# Fitting a minibinder to a hydrophobic patch on thioredoxin

The binder covers a largely nonpolar surface of thioredoxin, formed by a helix, the loop leading into it and several neighbouring residues, with a glutamate at one edge.

Target sequence: MEVTEQNKAKVVVIDSFQSWESHVTQASNQNSPVVVHFTASWCMPSVAMTPVFEELASSYPDVLFLSVDVDEVKEVATRMDVKAMPTFLFLKNGATLDKVVGANPEEIKKRIDGLAESNRVSLA

Starting minibinder, 70 residues: PPSPEDKRLFFAVMVKLFTAYLMGRETEARYRAMLTDEEWAWLQRNRPLVDRAMEGFKAGVSYLRYLALQ

Predicted starting complex, target first:
């Protein structure tokens, strides 16, 4: 049995509006939170956050991590009202829960940890 | 006036140094390992500029003006 899905992507790179819609809808159907890195190749702090975001994705396998280049997929950036780089959006059930602007790994981790803590409460 | 090559090297060096900062691994040895020979040499020639720029980015000088320039 050969399965390459384990090595596919800890961060899914979005290359079209259709791909964006598909992944967000699938995550919503599975009640999976989504974290989106809006980046641009000309923005040094955005590019520098890429390996940080990949490490976060490895640490939270129940969260879907997406990457969107705002110049390559302008429709997504426009619809999500992304005006600055980097921007991180936190989605659940198709709704934006929070937004972090700037390269701030601790702030992003704190928000993801909050989502994980909410999931633990389901034990009651 | 800064050449296109200086702009390119500035960006490449800054990305690598800022990545090291974000990961909590700021050492000269790490910088030497991350940078190409050309980038390293450029950093040596331009260290005061780079250090000042790093201080600005660490202080959270915003890129909030991405769309405001249009």

The binder's first helix lies across target Met44, Pro45, Val47 and Ala48, while the loop between its third and fourth helices reaches toward target Cys43, Ala84 and Val101. All structures and all gains or losses in binding here are computed, not measured.

Each trial mutates the parent, meaning the best design so far, and is compared with it. Residues belong to the binder unless marked as the target's.

## The first helix and its flanking aromatics

Trial 1 makes Leu22Glu, and predicted affinity is severely compromised. Leu22, on the first helix, nestles among target Ala48, Met49, Val52, Ala103 and Pro105. The variant has no reliable placement, probably because burying a carboxylate in this nonpolar pocket strips away its water without supplying a partner charge.

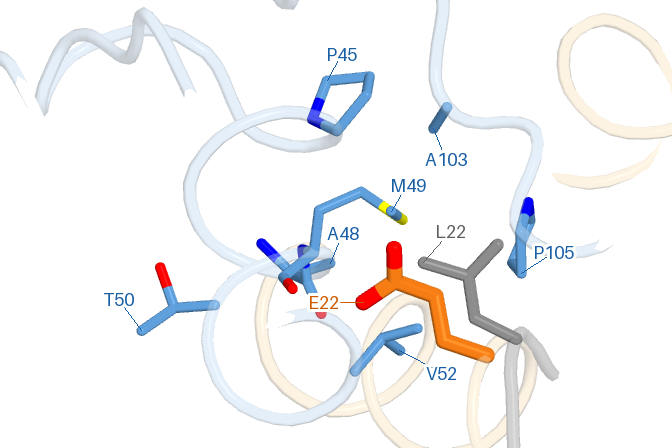
Leu22Glu laid onto the parent's pose, with the old side chain gray, the new one orange and target residues, including Ala48, Met49 and Val52, blue. In every panel, a dashed line is a polar contact in that particular model; some don't hold up in repeat predictions, and the text doesn't count them.

In trial 2, the Met14Ile change hurts predicted binding. Met14 rests against target Met44, and with isoleucine the docking becomes uncertain. A shorter, branched side chain may be unable to follow the flexible target methionine.

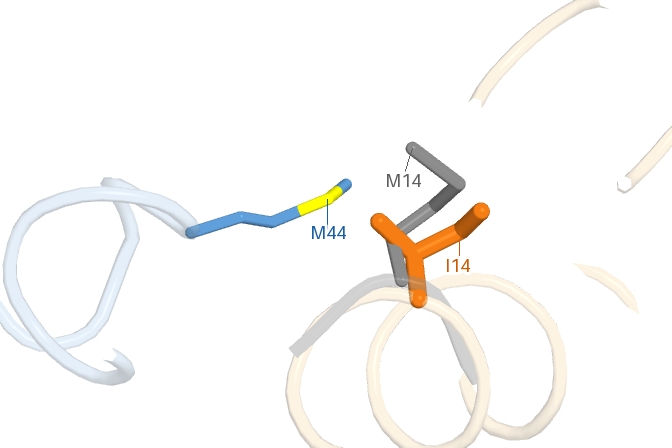
Met14Ile beside target Met44.

The Leu43Arg + Tyr66Leu variant of trial 3 is predicted to bind less strongly than the parent. Position 43 makes no lasting target contact in either form. On the fourth helix, Tyr66 leans on target Trp42 and leucine does not. Losing this aromatic pairing is a plausible cause, though it is not tested alone.

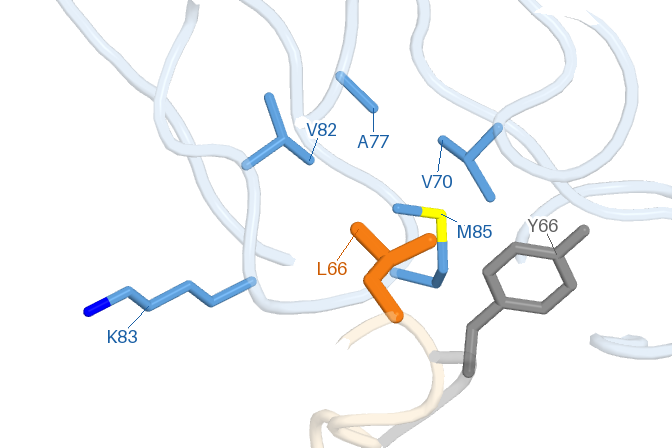
Tyr66Leu, with the parent laid onto the new pose, near target Val70, Lys83 and Met85.

With Phe11Leu + Met23Arg + Arg25Asp + Phe57Tyr applied in trial 4, binding is expected to be greatly reduced. In the parent, Phe11 covers target Trp42, Cys43 and Met44, Phe57 meets target Met44 and Pro45, and Met23 only grazes the surface. Arg25 forms a salt bridge with target Glu55, which aspartate could repel. No dependable complex emerges to separate these effects.

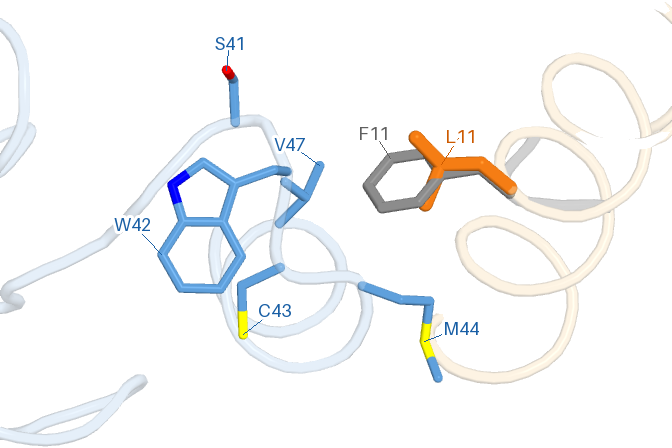
Phe11Leu laid onto the parent's pose, by target Trp42, Cys43 and Met44.

Trial 5 examines Leu22Met, and the computed result is a large loss relative to the parent. Methionine is nonpolar, yet the binder again fails to settle convincingly. Together with the glutamate result, this suggests that the pocket favors leucine's branched shape as well as its hydrophobicity.

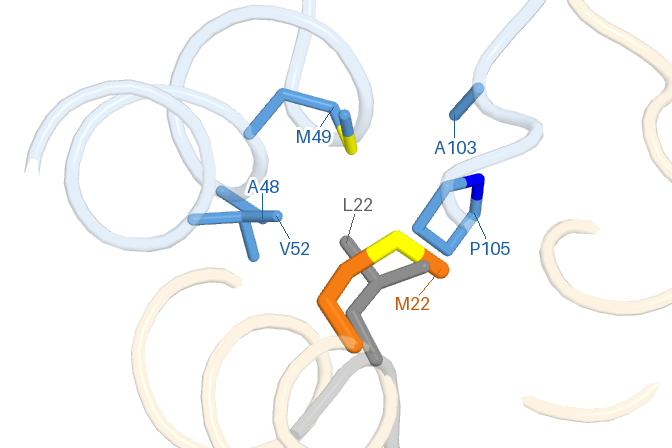
Leu22Met among target Ala48, Met49, Val52, Ala103 and Pro105.

## Around target Cys43 and Pro45

For trial 6, Phe11Val + Val15Lys + Tyr63Leu, predicted affinity is badly compromised, and the pose is unresolved. The mutations remove the rings of Phe11 and Tyr63, both touching target Cys43, and put a charge where Val15 meets target Met44 and Val47. Any of these could be costly. The starting design remains the parent.

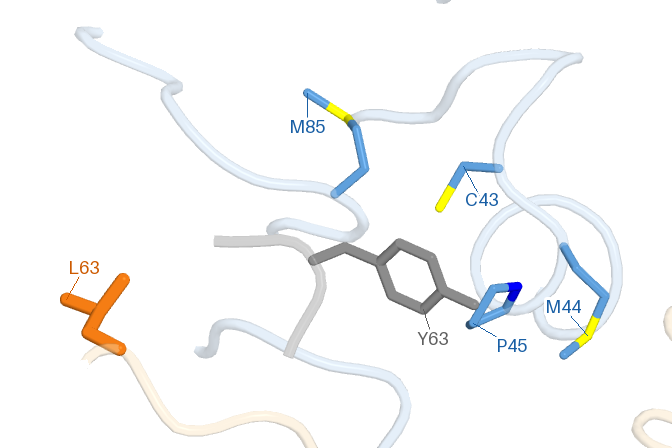
Tyr63Leu laid onto the parent's pose, near target Cys43, Pro45 and Met85.

In trial 7, the Leu64Phe change helps predicted binding. Leu64, in the loop before the fourth helix, touches target Ala84 and Val101. Phenylalanine instead lies against target Cys43 and Pro45, and its backbone hydrogen bonds to that of target Met85, while Tyr63 takes over leucine's former contacts. Aromatic rings sit well against proline, which may favor this arrangement. The variant becomes the parent.

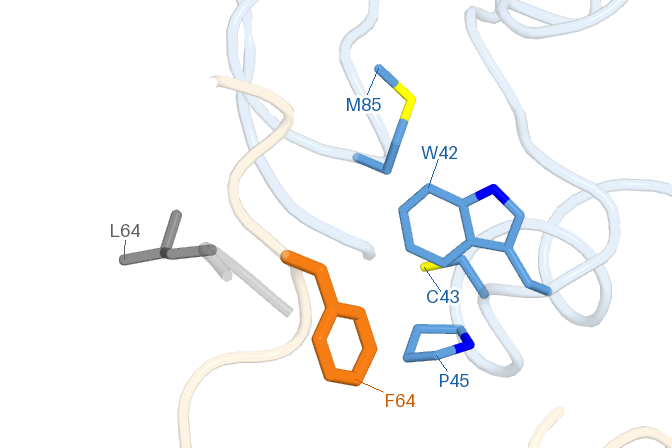
Leu64Phe, with the previous binder laid onto the new pose, near target Cys43, Pro45 and Met85.

Trial 8's variant, Phe11His + Gly56Ala + Tyr63Asp + Phe64Leu, seems by prediction to bind less strongly than the parent. His11 keeps only target Met44, Leu64 keeps only target Pro45, and neither Asp63 nor Ala56 holds a contact. The binder shifts, parting Met23 from target Pro51 and Phe57 from target Met44. Thinner nonpolar coverage is a likely explanation.

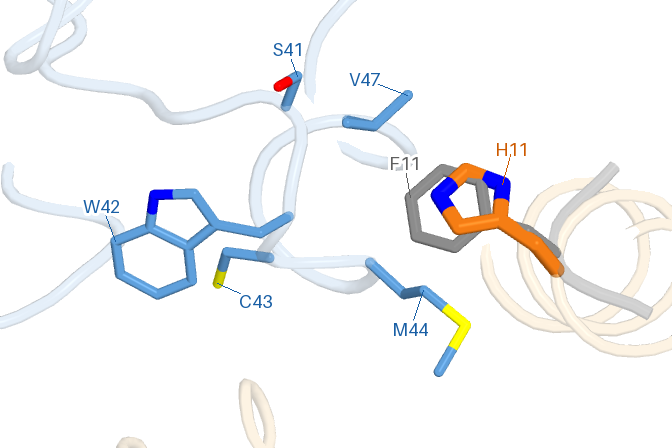
Phe11His near target Trp42, Met44 and Val47.

With Phe11Val + Met23Asp + Phe64Val in trial 9, modelled binding is sharply reduced, leaving no trustworthy arrangement. Valine probably cannot span the surface that either phenylalanine covers. Met23 lies against target Pro51, Val52 and Glu55 in this parent, so aspartate could also bring like charges together.

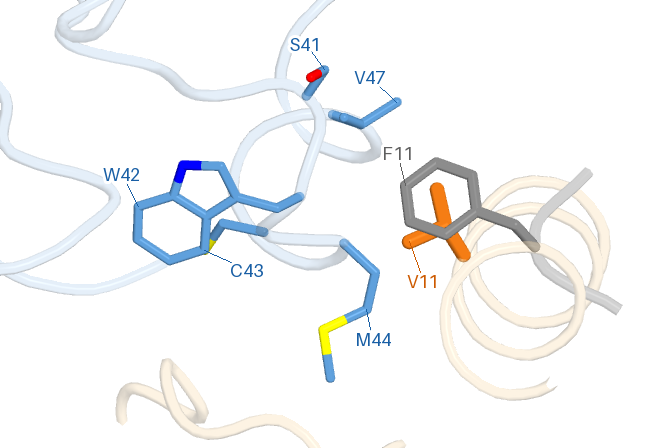
Phe11Val near target Trp42, Cys43 and Met44.

Trial 10 tests Val15Met + Thr19Ile + Tyr63Ile + Arg65Tyr, and the prediction is a large loss. Thr19 hydrogen bonds to the backbone of target Ala48, which isoleucine's side chain cannot do, and methionine may crowd Val15's site on the target helix. Tyr63 gives up its ring beside target Ala84 and Val101, whereas Arg65 has little contact to lose. With the pose in doubt, the cause stays open.

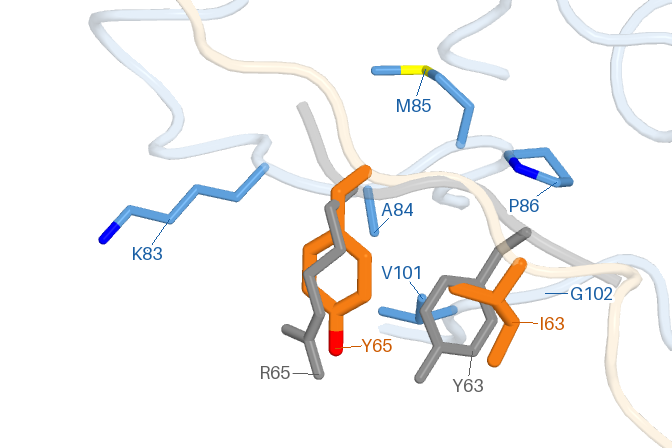
Arg65Tyr and Tyr63Ile near target Lys83, Ala84 and Val101.

## The edges at target Ala103 and Glu55

For Arg30Thr + Leu43Tyr + Gly56Ala + Ser62Thr in trial 11, predicted affinity is improved. Thr62 keeps serine's backbone hydrogen bond with target Ala103 and adds packing against target Gly102 and Ala103, plausibly through its extra methyl group. Tyr66 gains a hydrogen bond to target Asp71. The other mutated positions stay out of steady contact but might help the fold, so credit cannot be assigned. All four mutations are carried forward.

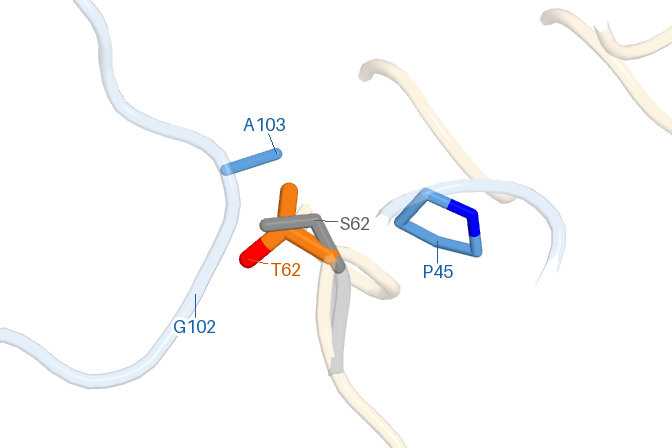
Ser62Thr beside target Pro45, Gly102 and Ala103.

In trial 12, the Arg25Gly change greatly hurts predicted binding. The salt bridge to target Glu55 disappears, and Phe11 loses touch with target Val47. The charge pair appears important in this parent, although glycine may also loosen the loop after the first helix.

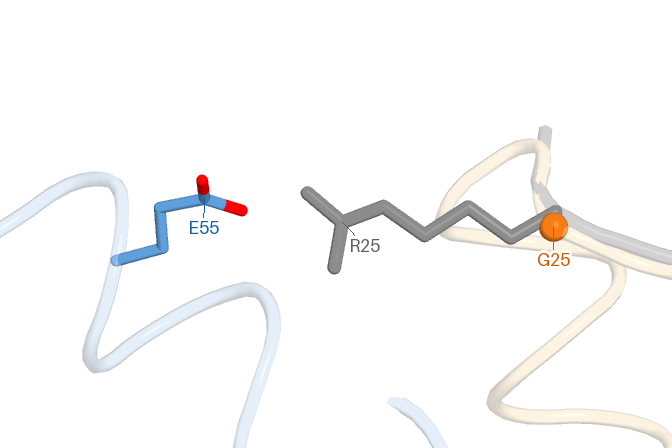
Arg25Gly opposite target Glu55.

The Val15Leu + Thr62Lys + Arg65Val variant of trial 13 is expected to bind far less strongly than the parent, and it cannot be placed with certainty. Leucine may be too bulky where Val15 meets target Met44 and Val47, and a long, charged lysine may fit poorly against target Gly102 and Ala103. Arg65 merely brushes the target.

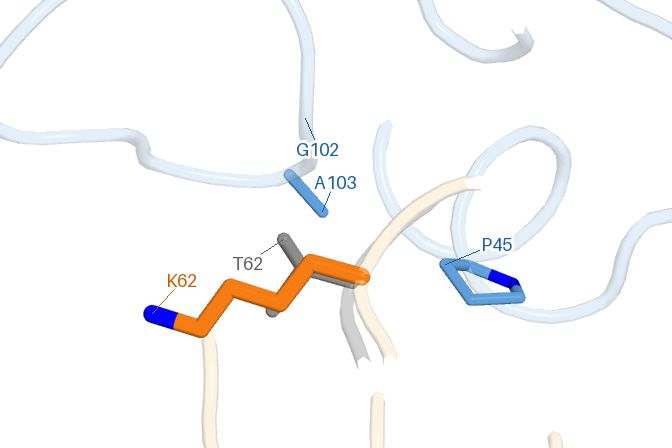
Thr62Lys near target Pro45, Gly102 and Ala103.

With Met23Arg + Val61Ala + Ala68Asp applied in trial 14, predicted binding is enhanced. Arg23 trades methionine's packing for a salt bridge with target Glu55, while positions 61 and 68 still make little or no contact. The binder moves: Phe10 and Phe64 gain target Met44, and Val15 gains target Ala48, while Phe18, Phe57 and Tyr63 leave target Ala48, Met44 and Ala84, respectively.

The new charge pair may contribute. Met23Arg also appears in trial 4, whose other mutations could have masked a benefit. This triple variant becomes the parent.

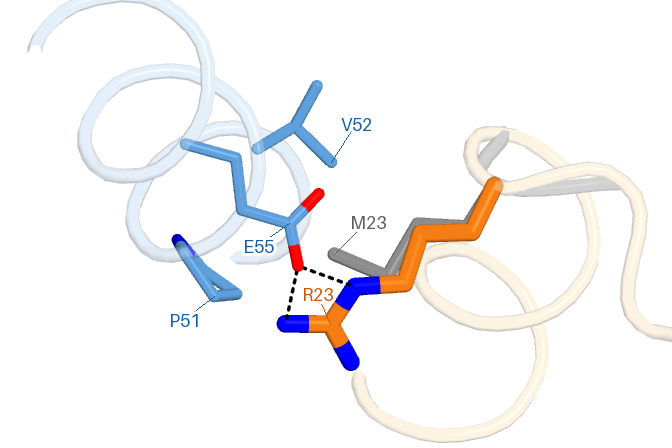
Met23Arg near target Pro51, Val52 and Glu55.

## Along the target helix and its leading loop

Trial 15 examines Phe10Trp + Thr19Trp, and the computed result is a large loss, with no credible docking. Phe10 touches target Met44, while Thr19 sits against target Pro51 and bonds to the backbone of target Ala48. Tryptophan at 19 removes the hydroxyl, and either bulky indole could wedge the helices apart.

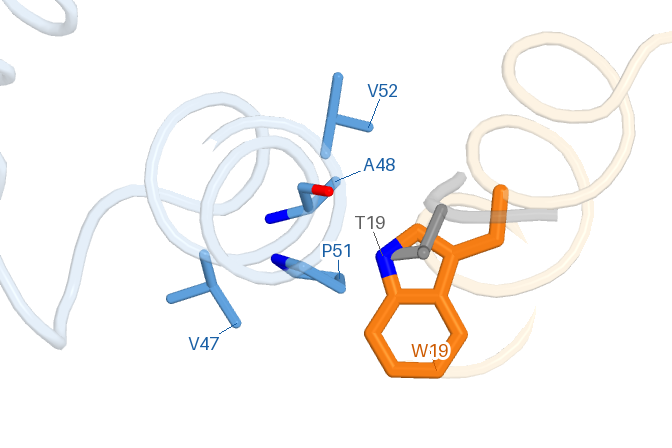
Thr19Trp near target Val47, Ala48 and Pro51.

For Glu26Pro + Tyr63Asp in trial 16, predicted affinity is improved. The contacts do not explain why: position 26 has no stable target contact before or after, Asp63 drops tyrosine's contact with target Trp42, and Leu22 loses target Val52. Proline might stiffen its loop, but that is conjecture. Both mutations pass into the parent.

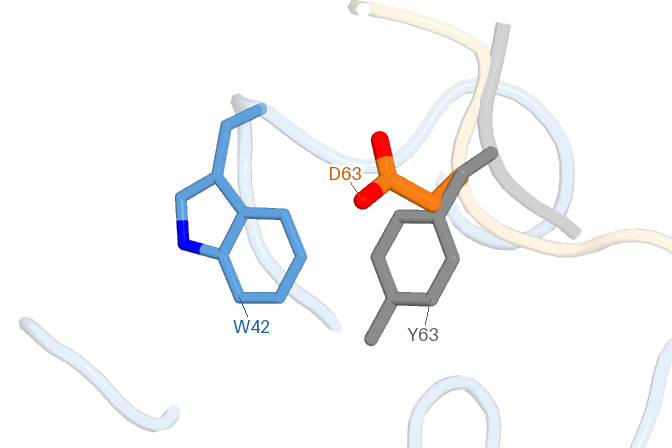
Tyr63Asp near target Trp42.

In trial 17, the Phe11Leu + Leu22Phe + Arg23Tyr + Phe57Ile combination severely hurts predicted binding and leaves the pose undefined. Phenylalanine may overfill Leu22's pocket, and tyrosine cannot form Arg23's salt bridge. The binder also loses the Phe11 ring by target Trp42 and the Phe57 ring by target Pro45.

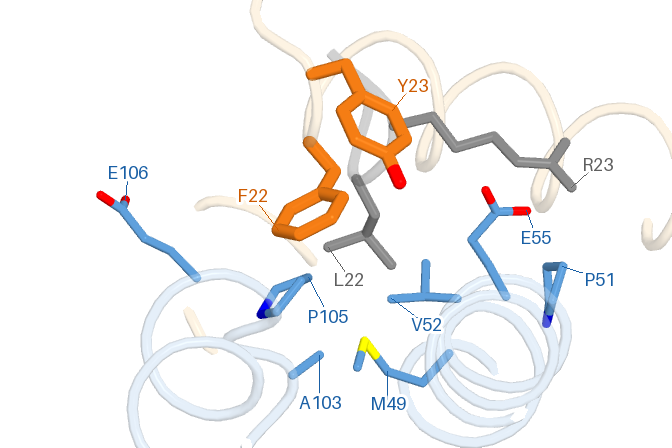
Leu22Phe and Arg23Tyr near target Met49, Val52, Glu55 and Pro105.

The Phe10Ile + Phe64Ile variant of trial 18 is modelled as binding less strongly than the parent. Ile10 loses hold of target Met44, whereas Ile64 still touches target Met44 and Pro45. Phe11, Phe18 and Leu22 gain contacts, but these apparently do not make up for replacing the broad rings. The parent is kept.

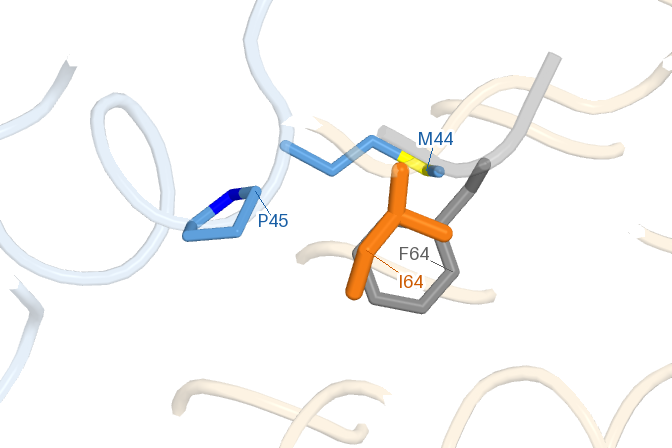
Phe64Ile against target Met44 and Pro45.

## The interface as a whole

The best design is the one from trial 16, predicted to bind far better than the start and with a confidently modelled interface. It carries Met23Arg + Glu26Pro + Arg30Thr + Leu43Tyr + Gly56Ala + Val61Ala + Ser62Thr + Tyr63Asp + Leu64Phe + Ala68Asp.

Final sequence: PPSPEDKRLFFAVMVKLFTAYLRGRPTEATYRAMLTDEEWAWYQRNRPLVDRAMEAFKAGATDFRYLDLQ

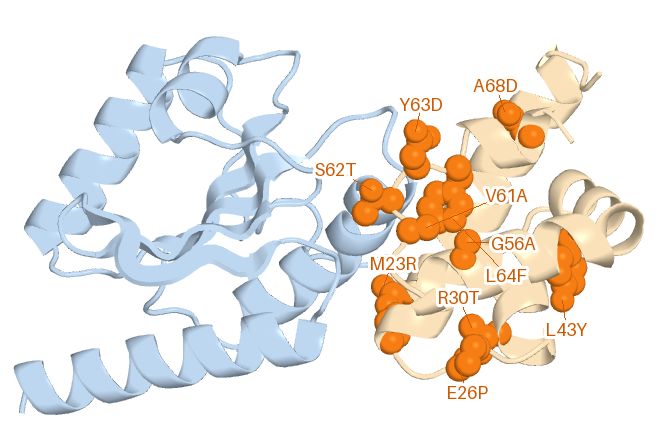
The final complex, with the target pale blue, the binder pale orange and side chains that differ from the start as orange spheres.

The predictions favor a nonpolar cover over target Met44 and Pro45, built from phenylalanines at 10, 11, 18, 57 and 64, methionine at 14 and a compact valine at 15. Leucine at 22 suits the pocket by target Met49 and Pro105. Single mutations support Met14, Leu22 and Phe64, while the others rest on contacts or combined mutations, as does a small hydrogen bond donor at 19 for the backbone of target Ala48.

At the edge, the predictions favor arginine near target Glu55. Arg23 supplies the final salt bridge, and removing Arg25 is very costly in an earlier parent. Position 63 need not stay aromatic. The changes to avoid, by these predictions, are charge or a different shape at 22, smaller side chains at 11 and 64, extra bulk at 15 and 19, and acidic residues facing target Glu55.